# Interface mutations in a nanobody designed against a HypC-family chaperone

The starting design is a 124-residue nanobody with no reliably predicted position on its target, a HypC/HybG/HupF family hydrogenase formation chaperone from Lachnospiraceae.

Target: MCSCLGKTPKGGEIMCIAVPGRVIAVYQEKARVSIWGIEEEINIIFLEDVKVGEWVLIHTGYAIGKIEEQSAKEAQAFLKSLGEH

Starting design: QVQLQESGGGLVQAGGSLKLSCTASGLTAYLHGMGWFRQIARKKREFVASIPVHDGLENYLDSVKGRFIISRDDAKNTLYLQMNSLKPEDTAVYYCAAGQYEYDGNTISAETYWGQGTQVTVSS

Folding the sequences together gives this model.
Amino acid sequence: MCSCLGKTPKGGEIMCIAVPGRVIAVYQEKARVSIWGIEEEINIIFLEDVKVGEWVLIHTGYAIGKIEEQSAKEAQAFLKSLGEH
Amino acid sequence: QVQLQESGGGLVQAGGSLKLSCTASGLTAYLHGMGWFRQIARKKREFVASIPVHDGLENYLDSVKGRFIISRDDAKNTLYLQMNSLKPEDTAVYYCAAGQYEYDGNTISAETYWGQGTQVTVSS
């Protein structure tokens, strides 16, 4: 149970990490978000009043919190450094 | 099959309190979190509060902050909503929701399940 960006291929022993994404569109209980330029559909039912242009943290297919843009960019930079060899 | 059972609704006077419960059974994957929603007559269902299974990063609808407290008992897979200082505007059917996810080695898939609802009526 992890995001696609932080998973290992070994299965069973995976670490799910939250990743930031910017909201592009909102409809009902879902949103289209941009995660490093790749668009994904995620569930936003557990947050109030998600708006286009906001940043959210995504974990296990759900938005789990709103995040300020600067903090989101810092989180993106940190996560990128974890994926570098 | 995932089943959610709500209870604790009823009739209460304005200013009163109620505590809702929702017990989850039949979980087949990992639980992301749970939440409460409500449907006021002739309106769309609206978010009330949510709580993730891990760390307590609870979220609340602005109009219920300070009055409603969401909590969860991990051992019983039971979600609670303590509703205080109730107002007639809080009258609605309250629904429990649970988000499950699973990982097949490549993709995380997530699915949300809903309860049948419990009526809360607040008289003036």
């Amino acid at each position: 149970m992890c995001s696609c960006l932080g998973k290992t291929p070994k299965g069973g022993e995976i670490m799910c990490i939250a990743v930031p994404g910017r909201v592009i569109a909102v409809y009902q209980e879902k949103a289209r978000v941009s995660i490093w330029g790749i668009e994904e559909e995620i569930n936003i039912i557990f947050l109030e009043d998600v708006k286009v242009g906001e940043w959210v943290l995504i974990h296990t297919g759900y938005a789990i919190g709103k995040i300020e843009e600067q903090s989101a960019k810092e989180a993106q930079a940190f996560l990128k450094s974890l994926g570098e060899h | 099959q995932v089943q959610l059972q709500e209870s604790g609704g009823g009739l209460v006077q304005a200013g009163g309190s109620l505590k809702l419960s929702c017990t989850a059974s039949g979980l087949t994957a990992y639980l992301h979190g749970m939440g409460w929603f409500r449907q006021i007559a002739r309106k769309k269902r609206e978010f009330v509060a949510s709580i993730p299974v891990h760390d307590g990063l609870e979220n609340y609808l602005d109009s219920v902050k300070g009055r409603f407290i969401i909590s969860r008992d991990d051992a019983k897979n039971t979600l609670y909503l303590q509703m205080n200082s109730l107002k007639p505007e809080d009258t609605a059917v309250y629904y429990c929701a649970a988000g499950q996810y699973e990982y097949d080695g490549n993709t995380i898939s997530a699915e949300t399940y809903w309860g049948q609802g419990t009526q809360v009526t607040v008289s003036s």

All structures and effects described here come from computational prediction rather than measurement. Numbering is sequential along each chain, not by an antibody scheme. Each variant mutates the parent, meaning the best binder so far.

## Variant 1

If Tyr30Ser, Gly33Ile and Pro52Val are introduced, predicted binding improves, and this variant becomes the parent. The binder now adopts a defined pose. Its Ile33 (CDR1) rests against target Phe46 and Tyr62, and its Val52 (CDR2) meets target Ile64, while Ser30 makes no consistent contact. Covering this hydrophobic patch with branched aliphatic side chains plausibly helps, although no mutation is tested alone.

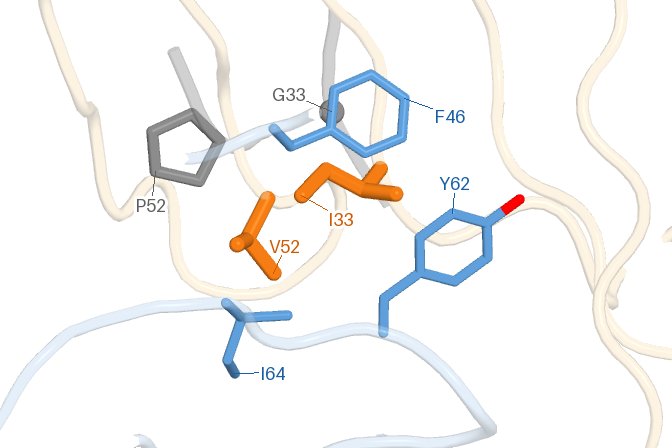
Gly33Ile and Pro52Val beside target Phe46, Tyr62 and Ile64, with old side chains gray, new ones orange and target residues blue. Here and below, any dashes link polar atoms that lie close in one sampled model; the text counts only contacts that most of the models share.

## Variant 2

Consider Leu57Pro, Ala97Phe and Tyr101Val. Predicted affinity falls far below the parent's, and the mutations are discarded. In the parent, binder Leu57 grazes target Ile64 and Gly65, Ala97 touches target Phe46, and Tyr101 lies against target Thr60. The variant has no dependable pose. Phenylalanine may crowd target Phe46, or proline may distort CDR2.

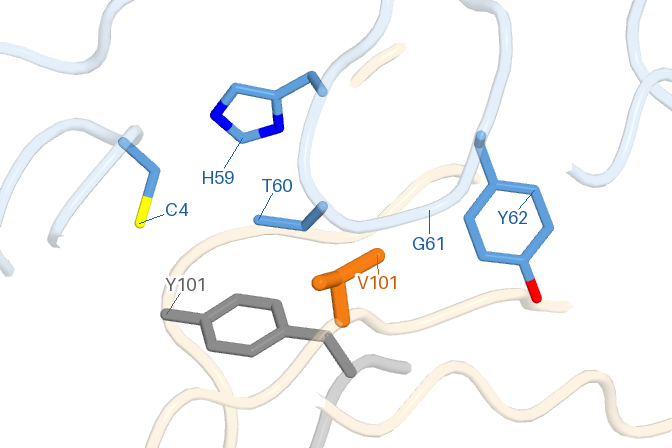
Tyr101Val overlaid on the parent's pose, near target His59, Thr60 and Tyr62.

## Variant 3

In brief, the prediction for His32Tyr is much worse, so the parent stands. Binder His32 contacts target His59 and Tyr62 and hydrogen-bonds to target Thr60. Tyrosine alone is enough to unsettle the pose, suggesting that its longer ring does not fit this partly polar site.

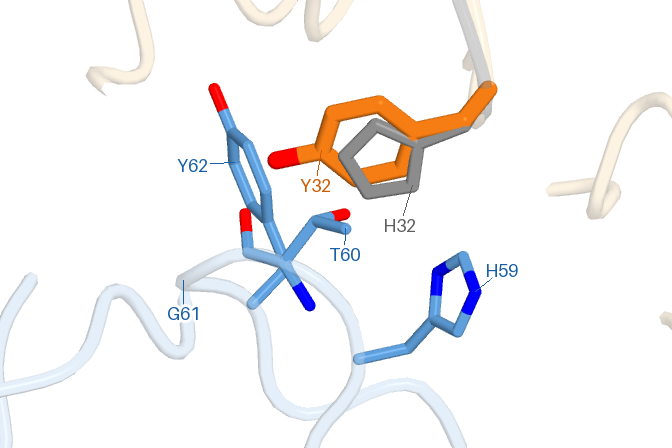
His32Tyr overlaid on the parent's pose, near target His59, Thr60 and Tyr62.

## Variant 4

Predicted binding, given His32Glu, rises, and the mutation is carried forward. Like histidine, binder Glu32 hydrogen-bonds to target Thr60 and touches target His59 and Tyr62. It adds a hydrogen bond to that histidine and packing against target Thr60 and Ile64. A flexible side chain ending in a strong hydrogen-bond acceptor appears to suit these polar groups better than either ring.

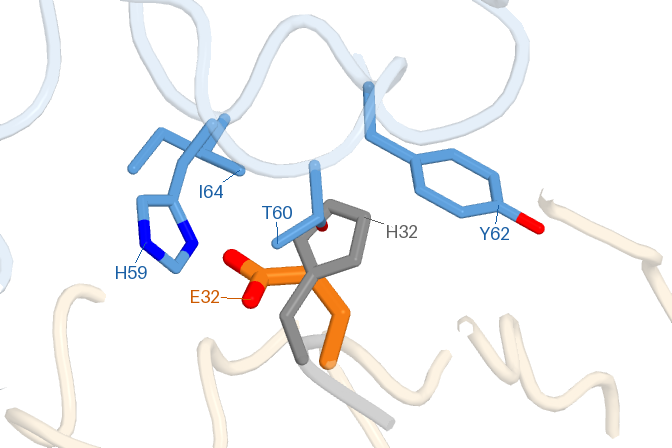
His32Glu among target His59, Thr60, Tyr62 and Ile64.

## Variant 5

The Gly99Val, Tyr101Glu and Thr112Glu variant is kept as the new parent, with better predicted binding. In CDR3, Val99 packs against target Phe46 and Tyr62, which glycine only brushes, and Glu101 preserves the contact with target Thr60. Glu112 keeps threonine's hydrogen bond to target Tyr62 but gives up its packing against target Ile45 and Phe46.

The pose also shifts. Binder Asp55 reaches target Ser3 and binder Ala110 reaches target Thr60, while binder Glu32, Ala97 and Ile108 leave target Ile64, Phe46 and Thr60, respectively. Fuller coverage of the aromatic pair could explain the gain, but cannot be separated from the other changes.

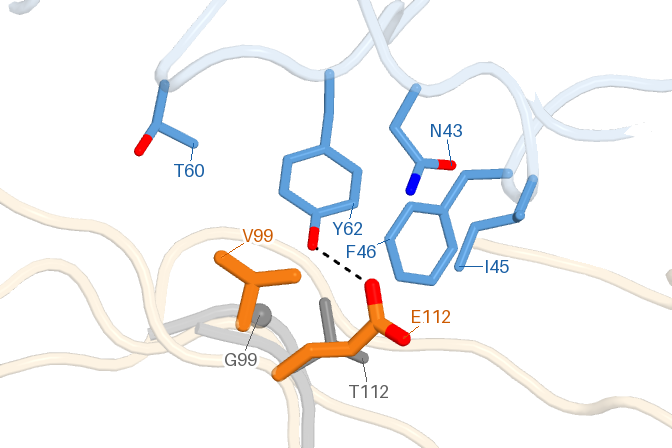
Thr112Glu and Gly99Val near target Ile45, Phe46 and Tyr62, with the old binder overlaid on the new pose.

## Variant 6

If Gly35His, Val52Phe and Asp55Glu are introduced, predicted binding weakens sharply, and the parent is retained. The original residues lie at target Phe46 (marginally), Ile64 and Ser3, respectively. Every replacement is larger, so crowding may explain why the variant cannot be placed reliably.

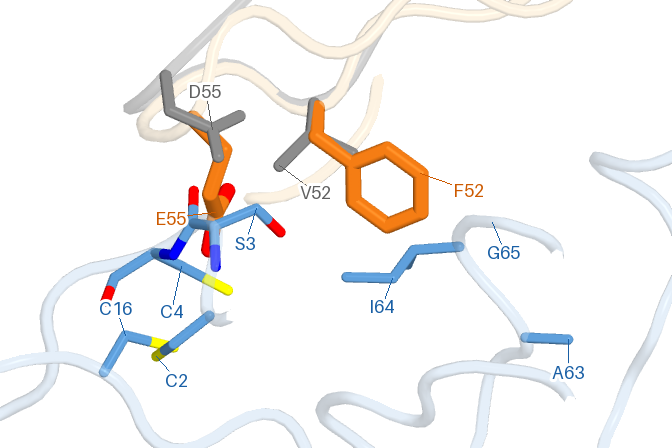
Val52Phe and Asp55Glu overlaid on the parent's pose, near target Ser3 and Ile64.

## Variant 7

Consider Ile33Ala. Relative to the parent, computed affinity is greatly lowered, so isoleucine stays. Binder Ile33 spans target Phe46, Tyr62 and Ile64, and trimming it to a methyl group leaves no convincing pose. This single mutation marks Ile33 as a likely anchor whose nonpolar bulk fills the space between those side chains.

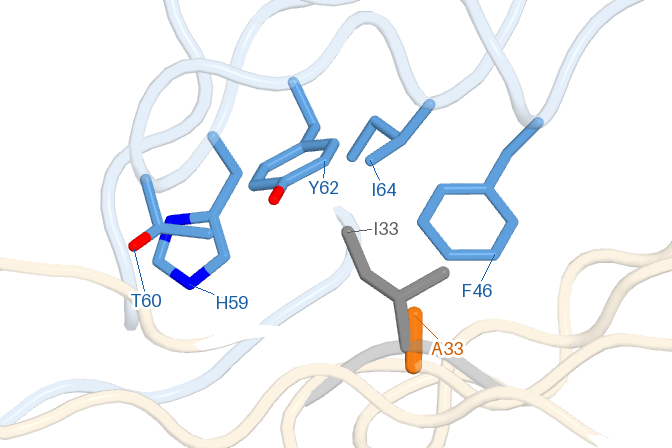
Ile33Ala overlaid on the parent's pose, near target Phe46, Tyr62 and Ile64.

## Variant 8

The computed verdict on Ile33Val, Val52Asn and Glu112Met is far worse, and none is retained. No clear binding mode remains. Valine shortens the apparent anchor, asparagine brings a polar amide to the position facing target Ile64, and methionine cannot reproduce glutamate's hydrogen bond to target Tyr62. Any of these could contribute.

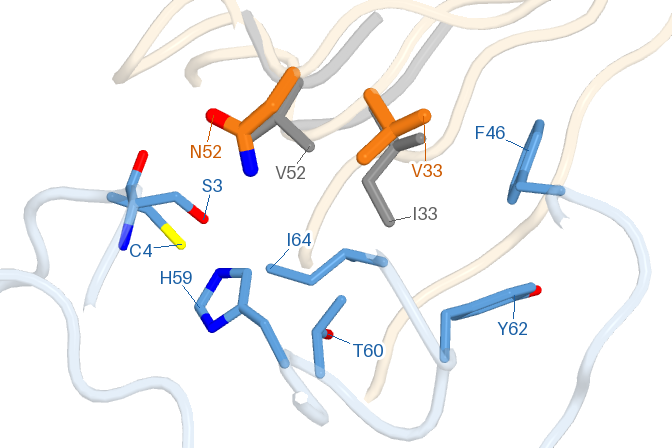
Ile33Val and Val52Asn overlaid on the parent's pose, near target Phe46, Tyr62 and Ile64.

## Variant 9

Modelled binding, given His54Ile, Asp55Ser and Leu57Tyr, stays about level, and the parent is unchanged. Binder Tyr57 lies against target Leu57, Ile64 and Gly65, where leucine makes only glancing contacts. However, Ile54 and Ser55 have no steady partners, whereas His54 skims target Ser3 and Leu5, and Asp55 touches target Ser3.

Elsewhere, the hydrogen bond to the target Phe46 backbone passes from binder Ser50 to Asn59. Binder Ile33 reaches target His59, and Glu112 hydrogen-bonds to target Asn43, but binder Phe47 and Asn59 lose contact with target Glu48 and Leu47, respectively. The gains and losses may cancel.

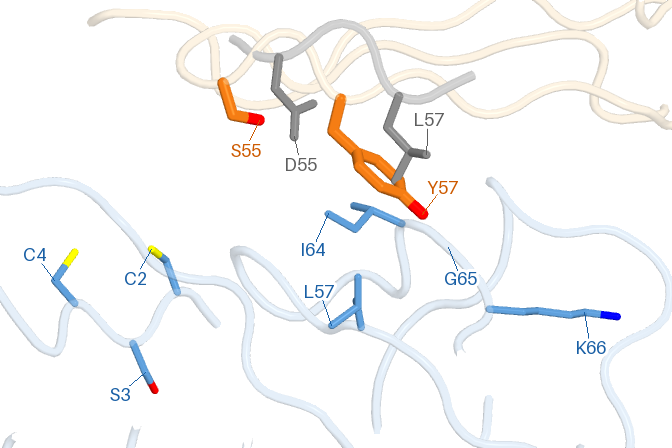
Leu57Tyr and Asp55Ser beside target Ser3, Leu57, Ile64 and Gly65.

## Variant 10

The Gly35Thr, Asn59Val and Glu101Thr variant is dropped, as it is expected to bind far worse. Its placement is uncertain. In the parent, binder Asn59 touches target Leu47 and hydrogen-bonds to the target Ile64 backbone, a bond that valine's side chain cannot form. The threonines may also crowd target Phe46 from position 35 or alter the contact with target Thr60 from position 101.

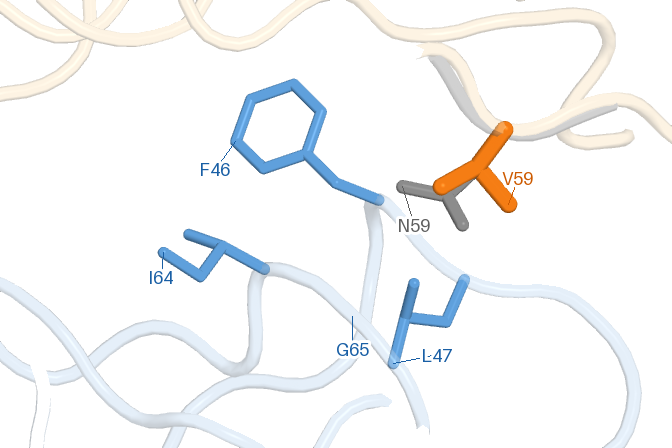
Asn59Val overlaid on the parent's pose, near target Leu47 and Ile64.

## Variant 11

If Glu32Leu, Asp55Leu and Asn59Leu are introduced, predicted binding weakens greatly, and the variant is set aside. Leucine can replace neither the hydrogen bond from Glu32 to target His59 nor that from Asn59 to the target Ile64 backbone. Target Ser3 also loses its polar neighbor, binder Asp55. Stripping out these polar groups may be why no pose is well supported.

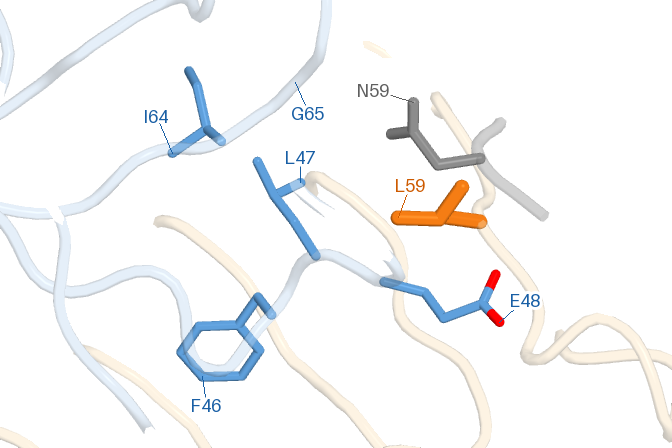
Asn59Leu with target Phe46, Leu47 and Ile64.

## Variant 12

Consider Ile33Leu, Ser50Asp and Asp55Asn. Expected affinity is steeply lowered, and the parent remains. Binder Ser50 touches target Phe46 and hydrogen-bonds to its backbone, so aspartate could bury a charge there. Leucine also reshapes the apparent anchor, and asparagine removes a charge beside target Ser3. Without a trustworthy pose, these effects remain conjectural.

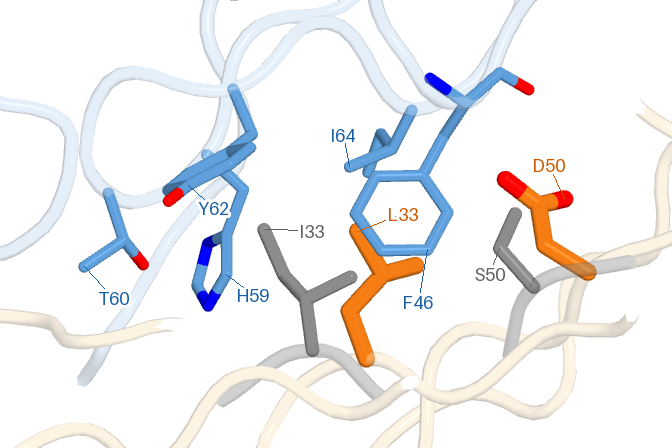
Ile33Leu and Ser50Asp with target Phe46, Tyr62 and Ile64.

## Variant 13

In short, Ser50Tyr, Asn59Val, Ala110Tyr and Glu112Tyr are predicted to be much worse and are not adopted. The defined pose disappears, along with the parent's hydrogen bonds from Ser50, Asn59 and Glu112. Tyrosines may be too large for the spaces that serine and alanine occupy against target Phe46 and Thr60.

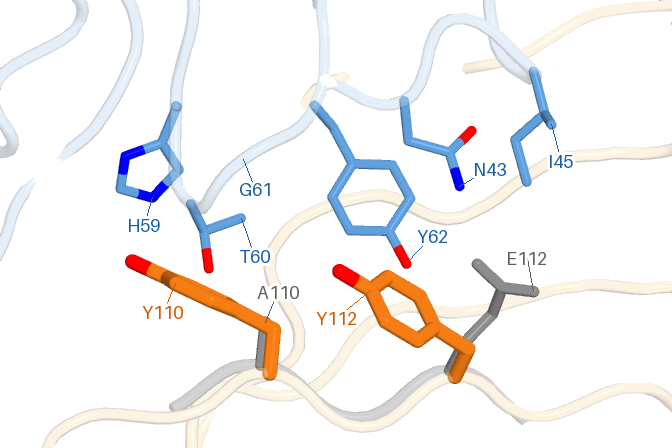
Glu112Tyr and Ala110Tyr overlaid on the parent's pose, near target Ile45, Thr60 and Tyr62.

## Variant 14

Predicted binding, given Glu32Met, Ser50Asp, His54Tyr and Ala110Ser, drops sharply, leaving the parent in place. Here a pose persists. Met32 touches target His59 and Tyr62 without glutamate's hydrogen bond, and Asp50 touches target Phe46 without serine's bond to the backbone. Binder Ile33 also loses target Tyr62 and Ile64.

New contacts apparently fail to compensate: Tyr54 meets target Cys4, Ser110 hydrogen-bonds to the target Thr60 backbone, and binder Glu101 bonds to target His59.

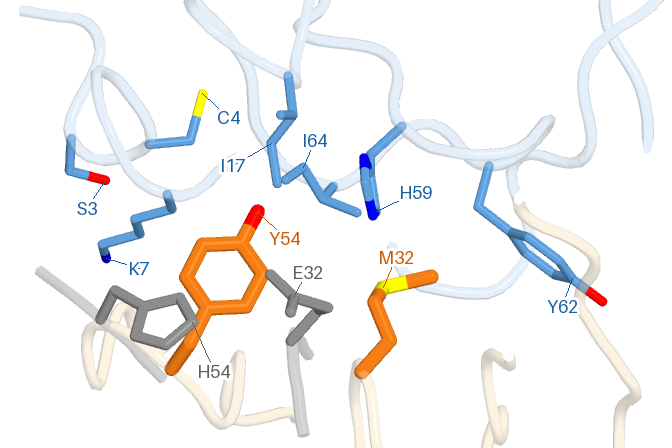
Glu32Met and His54Tyr beside target Cys4, His59 and Tyr62.

## Variant 15

The Ile33Gln, Asp55Ser, Leu57Ala and Asn59Gly variant is rejected, with far weaker modelled binding. It has no settled orientation. Glutamine brings a polar group to the hydrophobic patch that Ile33 covers, while the shorter CDR2 residues probably withdraw contacts around target Ser3, Leu47 and Ile64.

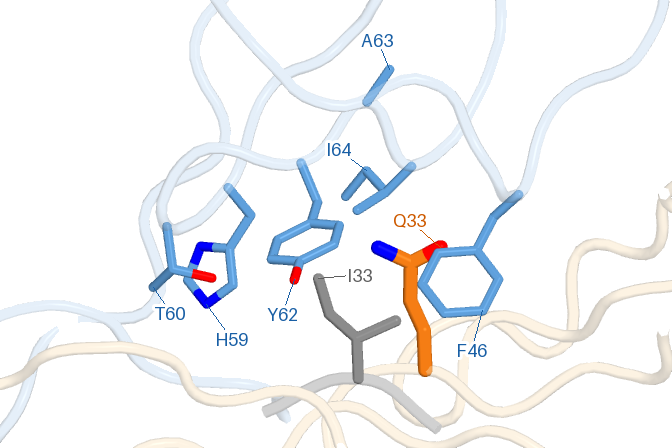
Ile33Gln with target Phe46, Tyr62 and Ile64.

## Variant 16

If Glu101Gln, Ala110Gln and Glu112Arg are introduced, computed binding weakens greatly, so the parent is kept. Arg112 trades the hydrogen bond to target Tyr62 for a salt bridge with target Glu29 and packing against target Ile45 and Tyr62. Gln101 loosens its contact with target Thr60, while Gln110 maintains one. Binder Glu32 and Leu57 gain packing against target Thr60 and Ile64, respectively, and binder Phe47 loses target Glu48. These contacts do not readily explain so large a decline.

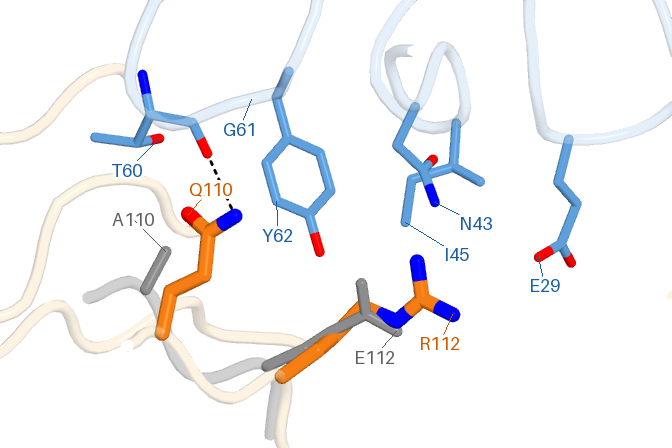
Glu112Arg and Ala110Gln beside target Glu29, Ile45, Thr60 and Tyr62.

## Variant 17

Consider Gly35Lys, His54Asp and Ala110Leu. Predicted affinity is much lower than the parent's, and the variant is discarded. The binder no longer docks convincingly. Lysine would add bulk and charge beside target Phe46, and leucine may overfill alanine's place against target Thr60. Aspartate replaces a histidine that only skims target Ser3 and Leu5.

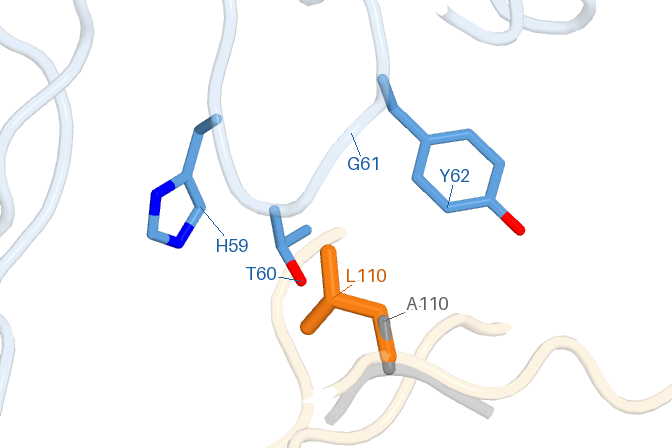
Ala110Leu overlaid on the parent's pose, near target Thr60, Gly61 and Tyr62.

## Variant 18

Summed up, the prediction for Gly35Asn, Val52Gln and Ile108Asp is far worse, and the parent stands. No reliable pose emerges. The new amides may be poor partners for hydrophobic target Phe46 and Ile64. Binder Ile108 has no consistent target contact in the parent, so any effect there could be indirect.

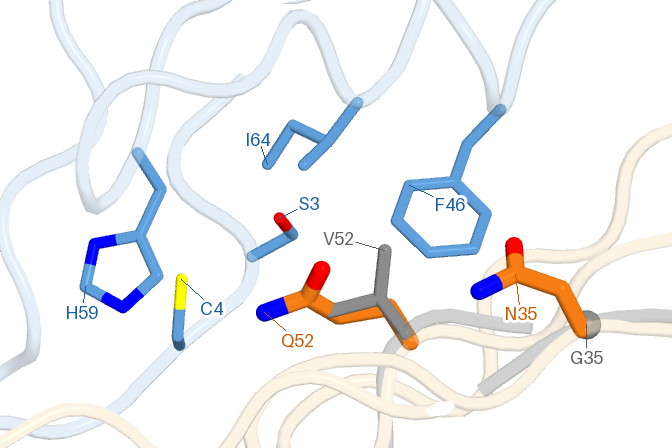
Val52Gln and Gly35Asn overlaid on the parent's pose, near target Phe46 and Ile64.

## Variant 19

Predicted binding, given His54Ile, Leu57Tyr, Gly105Asp and Ala110Val, rises, and all are retained. Glancing CDR2 contacts give way to packing, with Ile54 against target Ile17 and Tyr57 against target Ser3, Leu57, Ile64 and Gly65. Val110 keeps alanine's contact with target Thr60, and position 105 still has no steady partner. Binder Asp55 shifts its packing from target Ser3 to Ile17, binder Asn59 takes over Ser50's bond to the target Phe46 backbone, and binder Phe47 leaves target Glu48.

Broader hydrophobic coverage may help, but His54Ile and Leu57Tyr also occur in the neutral variant 9. The difference therefore involves keeping Asp55, adding Gly105Asp or Ala110Val, or some combination.

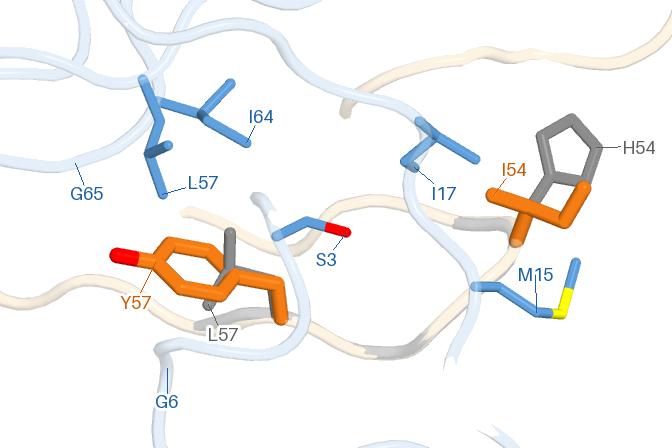
Leu57Tyr and His54Ile near target Ser3, Ile17, Leu57 and Ile64, with the old binder overlaid on the new pose.

## Final design and target preferences

Variant 19 is the best design overall, combining the mutations of variants 1, 4, 5 and 19. It has a confidently modelled interface and is predicted to bind far better than the starting design.

Final design: QVQLQESGGGLVQAGGSLKLSCTASGLTASLEIMGWFRQIARKKREFVASIVVIDGYENYLDSVKGRFIISRDDAKNTLYLQMNSLKPEDTAVYYCAAVQEEYDDNTISVEEYWGQGTQVTVSS

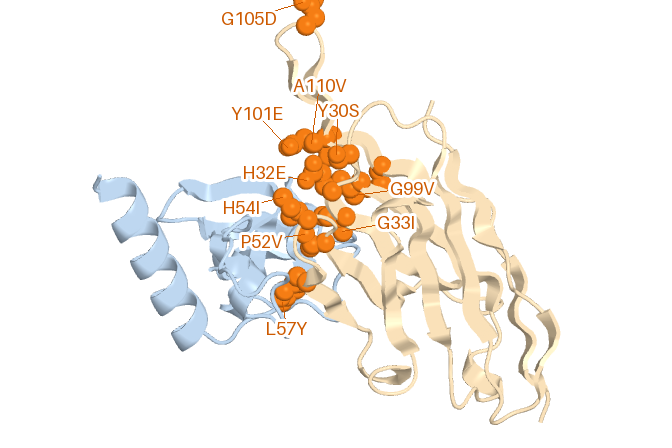
The final complex, with the target pale blue, the binder pale orange and side chains that differ from the start as orange spheres.

The predictions favor a closely fitted hydrophobic cover over target Phe46, Tyr62 and Ile64. Binder Ile33 has the most direct support, and is joined by Val52, Val99 and framework Phe37 and Phe47. At the edges, binder Ile54 covers target Ile17 and binder Tyr57 lies along the target strands, although neither is shown to help alone.

Around this core, the predictions favor polar side chains that make specific hydrogen bonds. The clearest case is binder Glu32 with target His59. The final design also pairs binder Asp55 with target Ser3, binder Asn59 with the target Phe46 backbone, and binder Glu112 with target Tyr62.

The changes most clearly disfavored in the binder are alanine at 33 and tyrosine at 32. With less certainty, because the mutations come in groups, the predictions also argue against enlarging Gly35, placing polar or aromatic residues at 52, adding charge or bulk at 50, exceeding valine's size at 110, or replacing Asn59 or Glu112.